# Substitutions in a minibinder against a SpoVT-AbrB domain-containing protein

The target was a SpoVT-AbrB domain-containing protein from Bacillaceae, possibly a single domain of it: MYIKKLTKSGQISLPAELYKQAGFKDGEYVTIYKEANQLVISSHHTDDYLNKCIFRNGRLSIPMELRKMLNINATTFLMIQSAKENKSLIIKIVVQQENHLLQQNSY

The starting design was an 87-residue minibinder: SEEEEREFRKMTQEELVELIDRTSAKKAAHRQRGQRALRKLRAAEKNGTGTKKEKMKLKKEIMMLVMKIRKNMKKLRSIAEFMQRHQ

Here is the predicted structure of the unmutated complex.
């Protein structure tokens, strides 16, 4: 389990221990999708409708669509861990920028 | 803070992850309650229903929940920063 932030360009560096255990190969595509309020990354998913990202040099770019849906940016702390079956990685959002959950209307 | 770091140092990685999960759950519960209170307030204002006192009570509850959410976010940030420094 590791704490990471995105780079300014939207990339995340995956720990070698985790991506080797999950079977990610350099230069190959991995599938990334939203599940509840977290991201799942897998090399074994065959669904053509899911976003695919190239995994290279221990990194991948999180698609802008997913970053917008989860309100993730370079200031967000992310926690990366192996899924229970050790075939995928889970990215949990630890803390986001202060968002607009409850707008104060100055009453 | 110094006291928070002292406490975090006594915790295992698993305990820190559990603390993140618990703090995140508290934040989510406060958000849910706050959204419900805000919906009630907006409905009362739109329909012209509810007393001034009842509307003020809702406003105070929303403010309290916003502050609790901010406190939880600050705690989560402190835990994440601590874990990042020590990994």
């Amino acid at each position: 389990m590791y704490i990471k932030k995105l780079t300014k360009s939207g990339q995340i560096s995956l720990p070698a221990e985790l991506y080797k255990q999950a079977g990610f190969k350099d230069g190959e595509y991995v599938t990334i999708y939203k599940e509840a309020n977290q991201l799942v990354i897998s090399s074994h998913h065959t669904d053509d409708y899911l976003n695919k990202c190239i995994f290279r040099n221990g990194r991948l770019s999180i698609p802008m669509e997913l970053r917008k849906m989860l309100n993730i940016n370079a200031t967000t702390f992310l926690m990366i861990q192996s899924a229970k079956e050790n075939k995928s990685l889970i990215i949990k959002i630890v803390v986001q920028q202060e968002n607009h959950l409850l707008q104060q209307n100055s009453y | 803070s110094e006291e928070e770091e002292r406490e975090f140092r006594k915790m295992t990685q698993e305990e820190l992850v559990e603390l993140i999960d618990r703090t995140s759950a508290k934040k989510a519960a406060h958000r849910q309650r706050g959204q419900r209170a805000l919906r009630k307030l907006r409905a009362a204002e739109k329909n012209g229903t509810g007393t001034k006192k009842e509307k003020m009570k809702l406003k105070k509850e929303i403010m309290m929940l916003v502050m609790k959410i901010r406190k939880n976010m600050k705690k989560l940030r402190s835990i994440a920063e601590f874990m990042q420094r020590h990994q």

The site combined strand residues of the target, including Y2, I3, F77, M79, V94 and V95, with loop residues such as M1, E98, L101 and L102. The binder met this largely hydrophobic surface with helices 2 and 3 and its terminal residue. All structures and binding effects here were computed, so they are plausible estimates rather than measurements.

Each trial altered the incumbent, the best design so far, and its substitutions were carried forward only if the variant ranked higher.

Trial 1. With M83K, the binder was predicted to underperform the incumbent by a wide margin. M83, near the end of helix 3, had rested against target M1 and I3, and the variant could not be placed reliably. Putting a charged amine among these nonpolar side chains was probably costly.

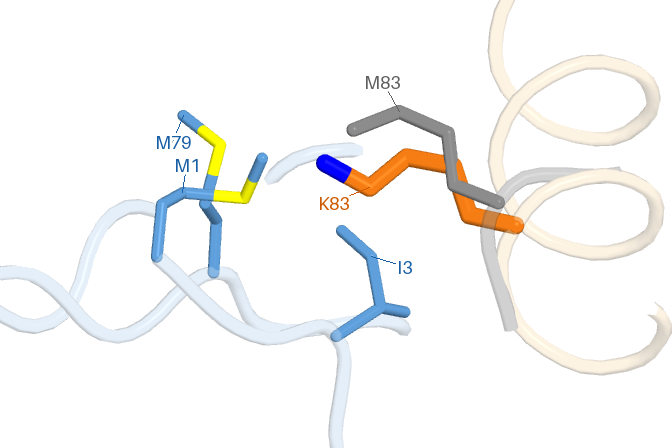
M83K overlaid on the earlier pose beside target M1, I3 and M79, with the old side chain gray, the new one orange and target residues blue. Throughout, dashed lines are the polar contacts of just the one model drawn; the discussion ignores those that don't recur across predictions.

Trial 2. The R77L+A80M variant was expected to bind far more weakly than the incumbent. On helix 3, binder R77 had lain against target F77 and V95, and A80 against F77. No dependable complex emerged, so the effect of losing arginine could not be separated from that of enlarging alanine.

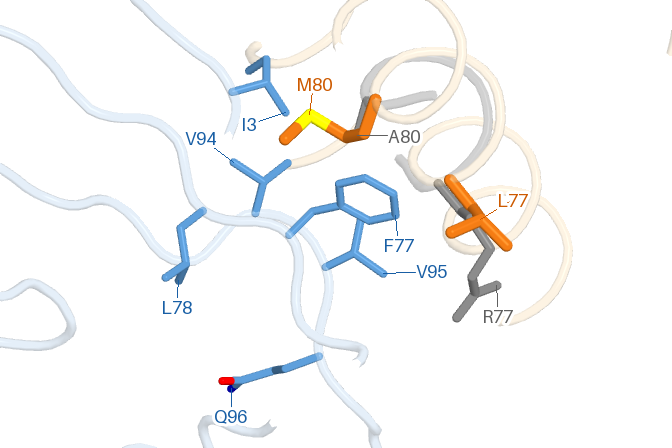
R77L+A80M with target I3, F77, V94 and V95.

Trial 3. With A80Y, predicted affinity fell sharply. Alanine's methyl group had fitted against target F77, whereas tyrosine left the binder's placement uncertain. The space there was probably too tight for an aromatic ring.

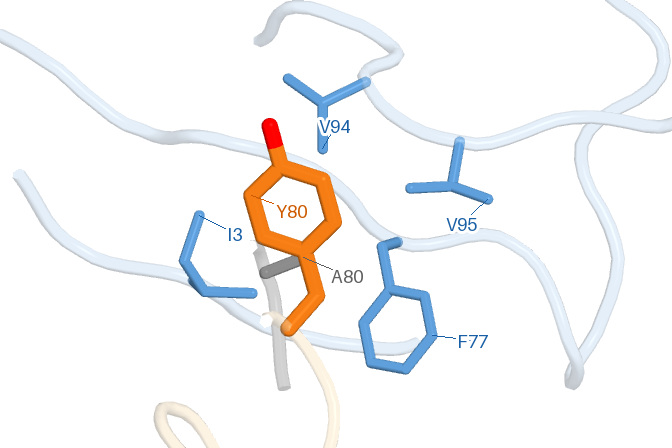
A80Y with target I3, F77, V94 and V95.

Trial 4. Against the target, the L76F variant was predicted to perform much worse than the incumbent. L76 on helix 3 had contacted target V94, and the variant had no convincing binding mode. Since both side chains are hydrophobic, the ring's size or shape was the likely problem.

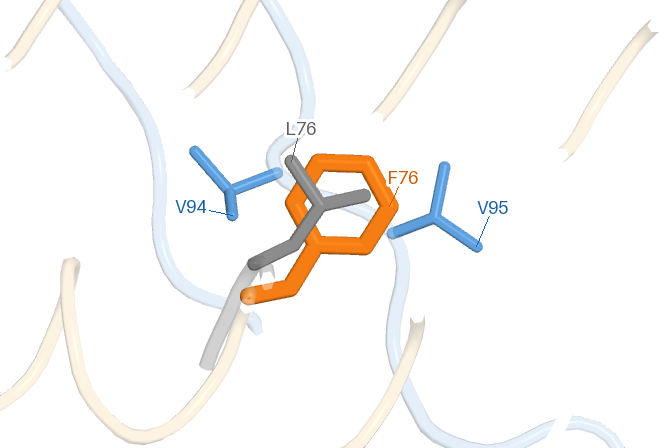
L76F beside target V94 and V95.

Trial 5. The predicted effect of A80G was weaker binding. Glycine only grazed target I3, F77 and V94, and elsewhere binder Q13 lost its hydrogen bond to the backbone of target M1. Removing the methyl group may have cost both packing and helix stability. Together with A80Y, this suggested a need for a small side chain.

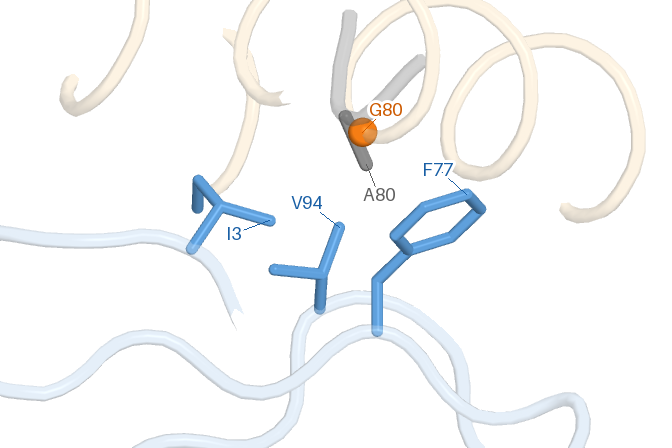
A80G with target I3, F77 and V94.

Trial 6. Under I20Q+E45N, computed affinity dropped steeply. On helix 2, I20 had leaned on target V94, while E45 had only brushed target Y107. The variant gave no trustworthy arrangement to inspect. A polar amide against valine was the more obvious suspect, but neither substitution was tried alone.

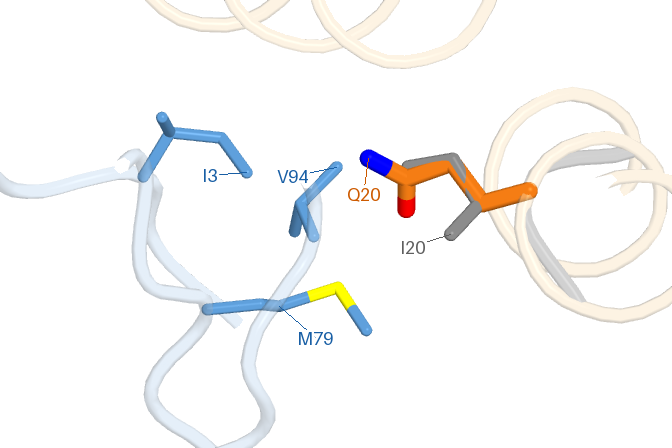
I20Q overlaid on the earlier pose, with target I3, M79 and V94.

Trial 7. With K59R+K75Y, the binder was predicted to perform like the incumbent. On helix 3, R59 gave up the contact that lysine had made with target Y107, and position 75 had no consistent partner before or after. The Y107 contact therefore seemed dispensable.

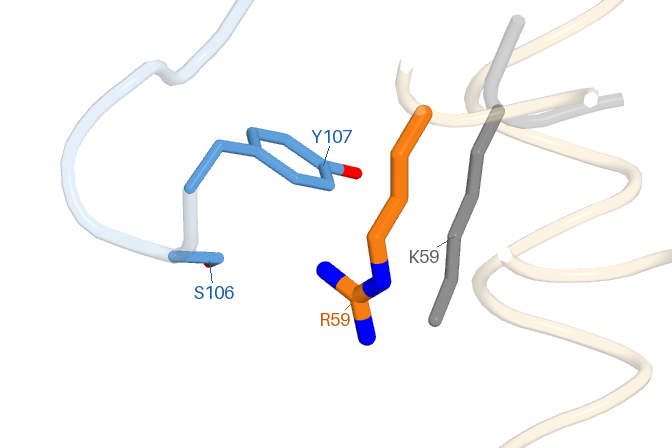
K59R near target S106 and Y107.

Trial 8. The L76Q variant was expected to show weaker binding than the incumbent. Where leucine had sat against target V94, glutamine only skimmed V94 and V95, and binder Q13 lost its hold on target M1. Taken with L76F, this suggested that the position needed both a nonpolar surface and a suitable shape.

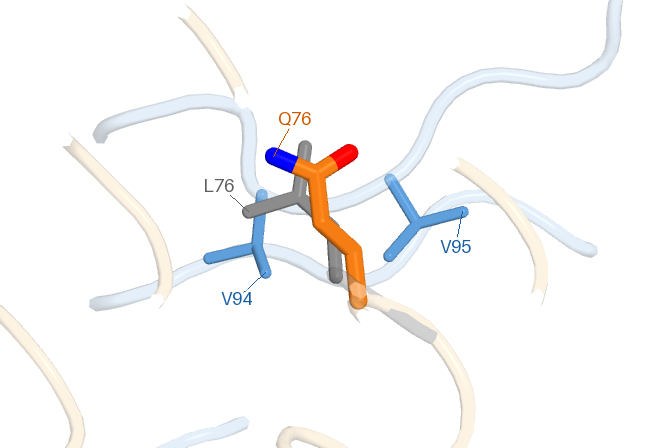
L76Q beside target V94 and V95.

Trial 9. With Q35V+E81V, predicted affinity stayed about level. Position 35 on helix 2 remained at the fringe of target L101, and V81 on helix 3 met target F77 as glutamate had. That contact apparently did not depend on a negative charge.

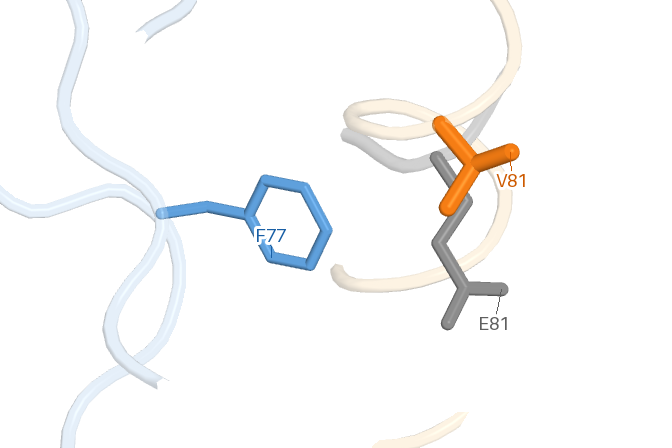
E81V beside target F77.

Trial 10. The S24V+A80M variant performed worse than the incumbent in the predictions. V24 on helix 2 lost serine's faint contact with target V94. M80 reached target I3, M79 and V94 as well as F77, but binder Q13 lost its hydrogen bond to target M1, and binder V17 no longer met that residue. Methionine may have gained its contacts at the expense of the surrounding fit, although S24V could have contributed.

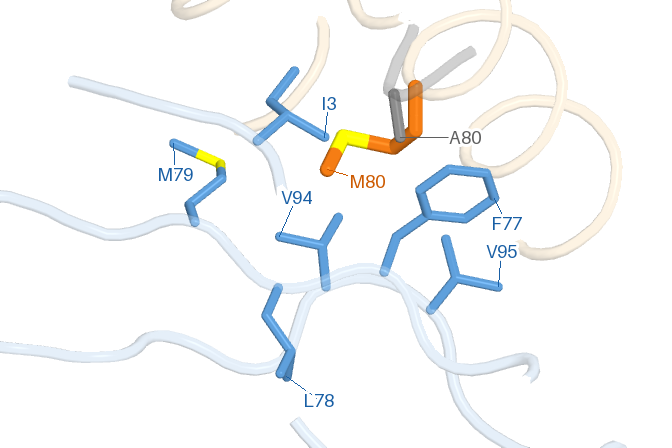
A80M among target I3, F77, M79 and V94.

Trial 11. E45R+M73L left modelled binding about unchanged. R45 had no lasting target contact, and L73 on helix 3 lay against target E98 as methionine had. A peripheral charge reversal and a conservative hydrophobic exchange appeared to be tolerated together.

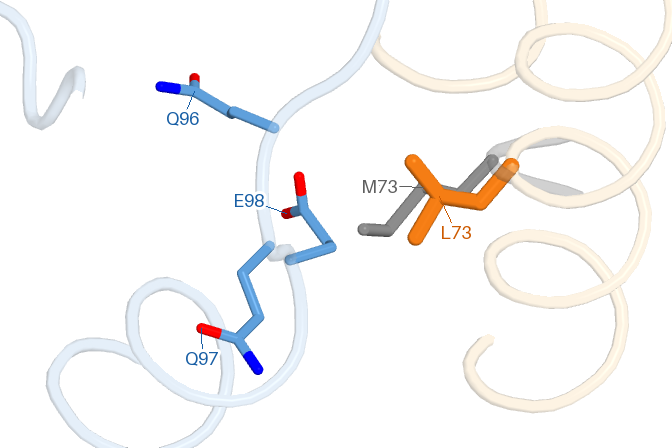
M73L near target Q96, Q97 and E98.

Trial 12. Under K59A+R77G, predicted affinity went down. A59 lost touch with target Y107, and G77 kept little of arginine's contact with target F77 and V95. Because losing Y107 had been tolerated earlier, glycine was the likelier cause: it removed a long packing surface and tends to loosen helices.

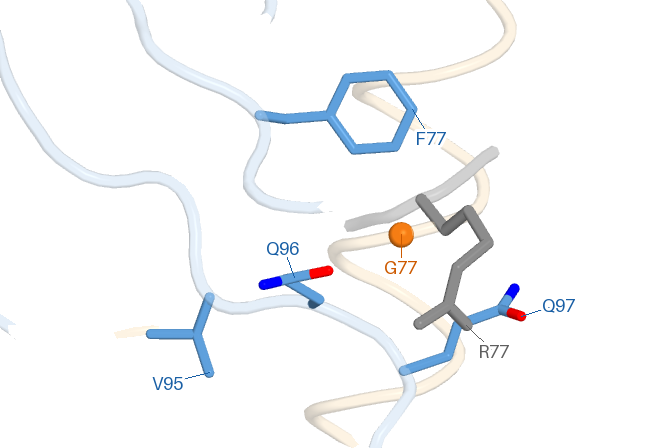
R77G with target F77, V95, Q96 and Q97.

Trial 13. With Q84L, the binder was predicted to outperform the incumbent by a wide margin. Near the end of helix 3, glutamine had contacted target I3; leucine met both I3 and K5. A nonpolar side chain plausibly suited isoleucine and lysine's hydrocarbon stem better than an amide did. The binder also shifted: its R31 hydrogen-bonded to the backbone of target L101, its R70 met L101 and its Q35 met L102, while its K59 left target Y107. This variant became the incumbent.

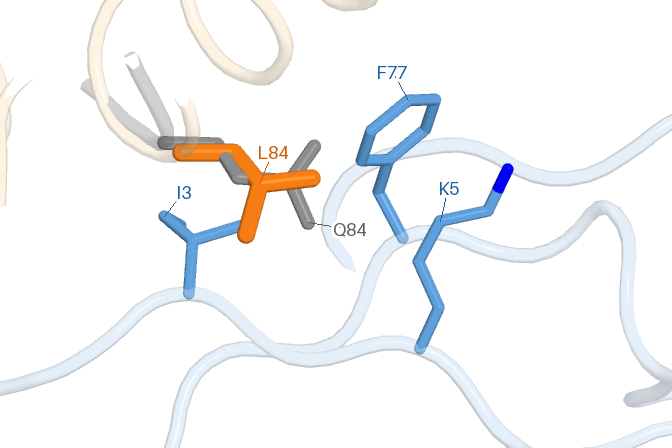
Q84L with target I3, K5 and F77.

Trial 14. The Q13T variant was expected to bind on par with the incumbent. Q13 on helix 2 had hydrogen-bonded to the backbone of target M1, which the shorter threonine scarcely reached. The bond seemed to matter little here, a reason for caution in blaming earlier declines on its loss.

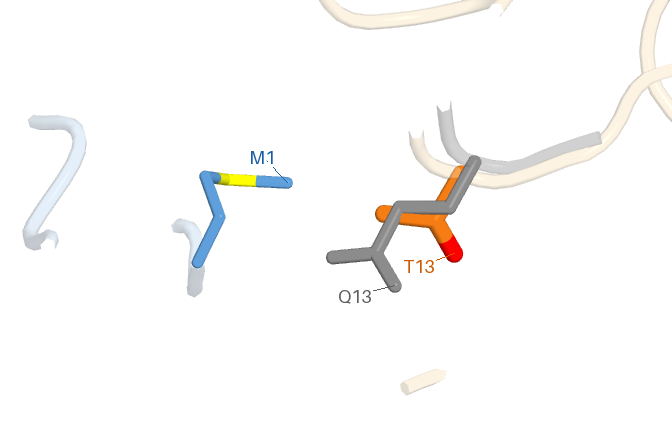
Q13T beside target M1.

Trial 15. With M83L+Q87I, predicted affinity decreased greatly. L83 kept methionine's contact with target I3 and also met M1. The terminal Q87 had touched target Y2 and I3 and hydrogen-bonded to the I3 backbone, but isoleucine retained only Y2. Binder L76 also lost contact with target V95. Isoleucine's side chain cannot form hydrogen bonds, which offered a plausible explanation without excluding M83L.

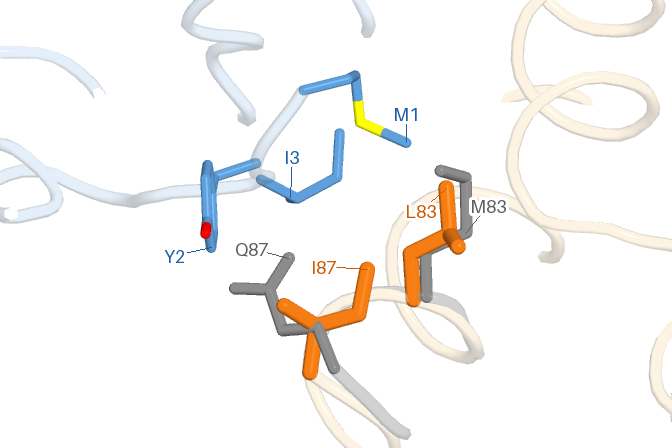
M83L+Q87I with target M1, Y2 and I3.

Trial 16. The R77Q+Q87M variant was predicted to perform far worse than the incumbent. Binder Q77 kept target V95 but lost F77, while M87 hardly touched target Y2 and made no bond to I3. Binder L76 again parted from target V95. Two large declines now involved Q87, suggesting that its amide mattered, although it was never changed alone.

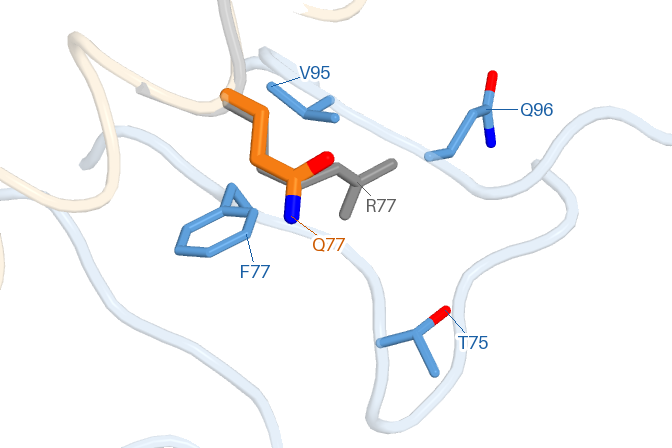
R77Q with target T75, F77, V95 and Q96.

Trial 17. The expected effect of R70N+R77S was weaker binding. On helix 3, N70 no longer reached target L101, and S77 made only glancing contact with target F77 and V95. Both short polar residues probably lacked arginine's reach, and their individual effects were unresolved.

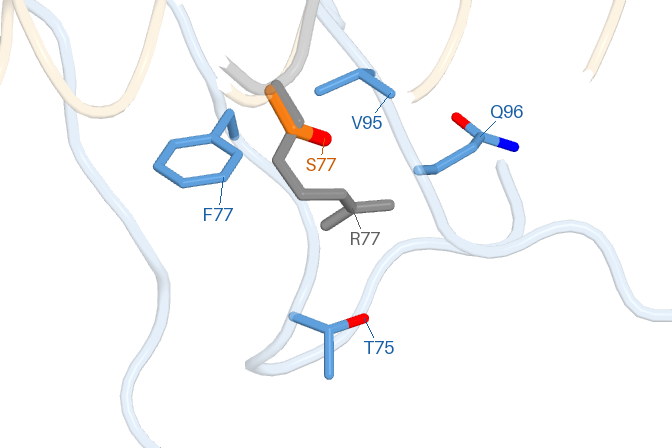
R77S with target T75, F77, V95 and Q96.

Trial 18. Under S24Q+V66I, predicted affinity went up. Serine had scarcely reached target V94, whereas Q24 hydrogen-bonded to the backbone of I93 and V94 in a target strand. On helix 3, the larger I66 kept valine's contact with target L102. The new bonds were an appealing explanation, but improved packing could also have helped. Both substitutions were carried forward.

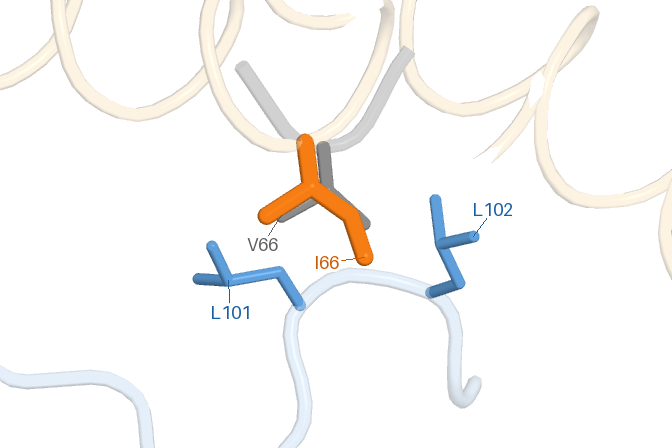
V66I beside target L101 and L102.

The best design combined S24Q+V66I+Q84L and ranked far above the start, with a confidently predicted interface: SEEEEREFRKMTQEELVELIDRTQAKKAAHRQRGQRALRKLRAAEKNGTGTKKEKMKLKKEIMMLIMKIRKNMKKLRSIAEFMLRHQ

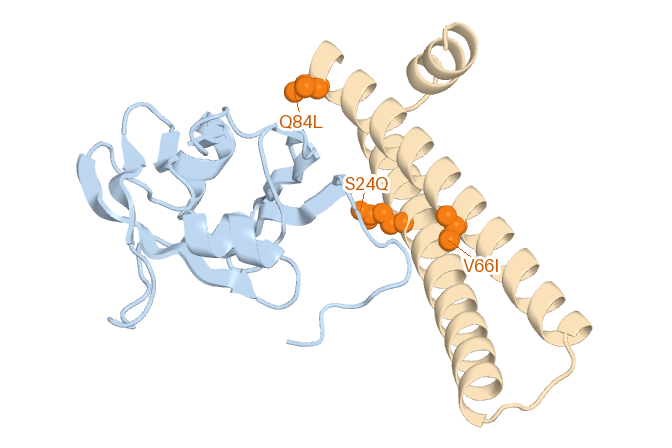
The final complex, with the target pale blue, the binder pale orange and the side chains of S24Q+V66I+Q84L as orange spheres.

Overall, the predictions favored closely fitted hydrophobic side chains along binder helix 3: leucine at 84 against target I3 and K5, methionine at 83 against M1 and I3, alanine at 80 against F77, and leucine at 76 against V94 and V95. Paired substitutions gave less direct support for isoleucine at binder positions 20 and 66, a long arginine at 77, and glutamines at 24 and 87 that could bond to the target's strand backbones. Binder K27 and R31 formed salt bridges with target E98 in the final model, but their importance was untested.

The predictions argued against lysine at binder position 83, an aromatic or polar residue at 76, and either bulk or glycine at 80. Variants that shortened R77, made I20 polar or made Q87 hydrophobic also ranked lower, always alongside another substitution. The favored binder covered the target's nonpolar surface with side chains of the right size and kept polar groups where they could reach its backbone.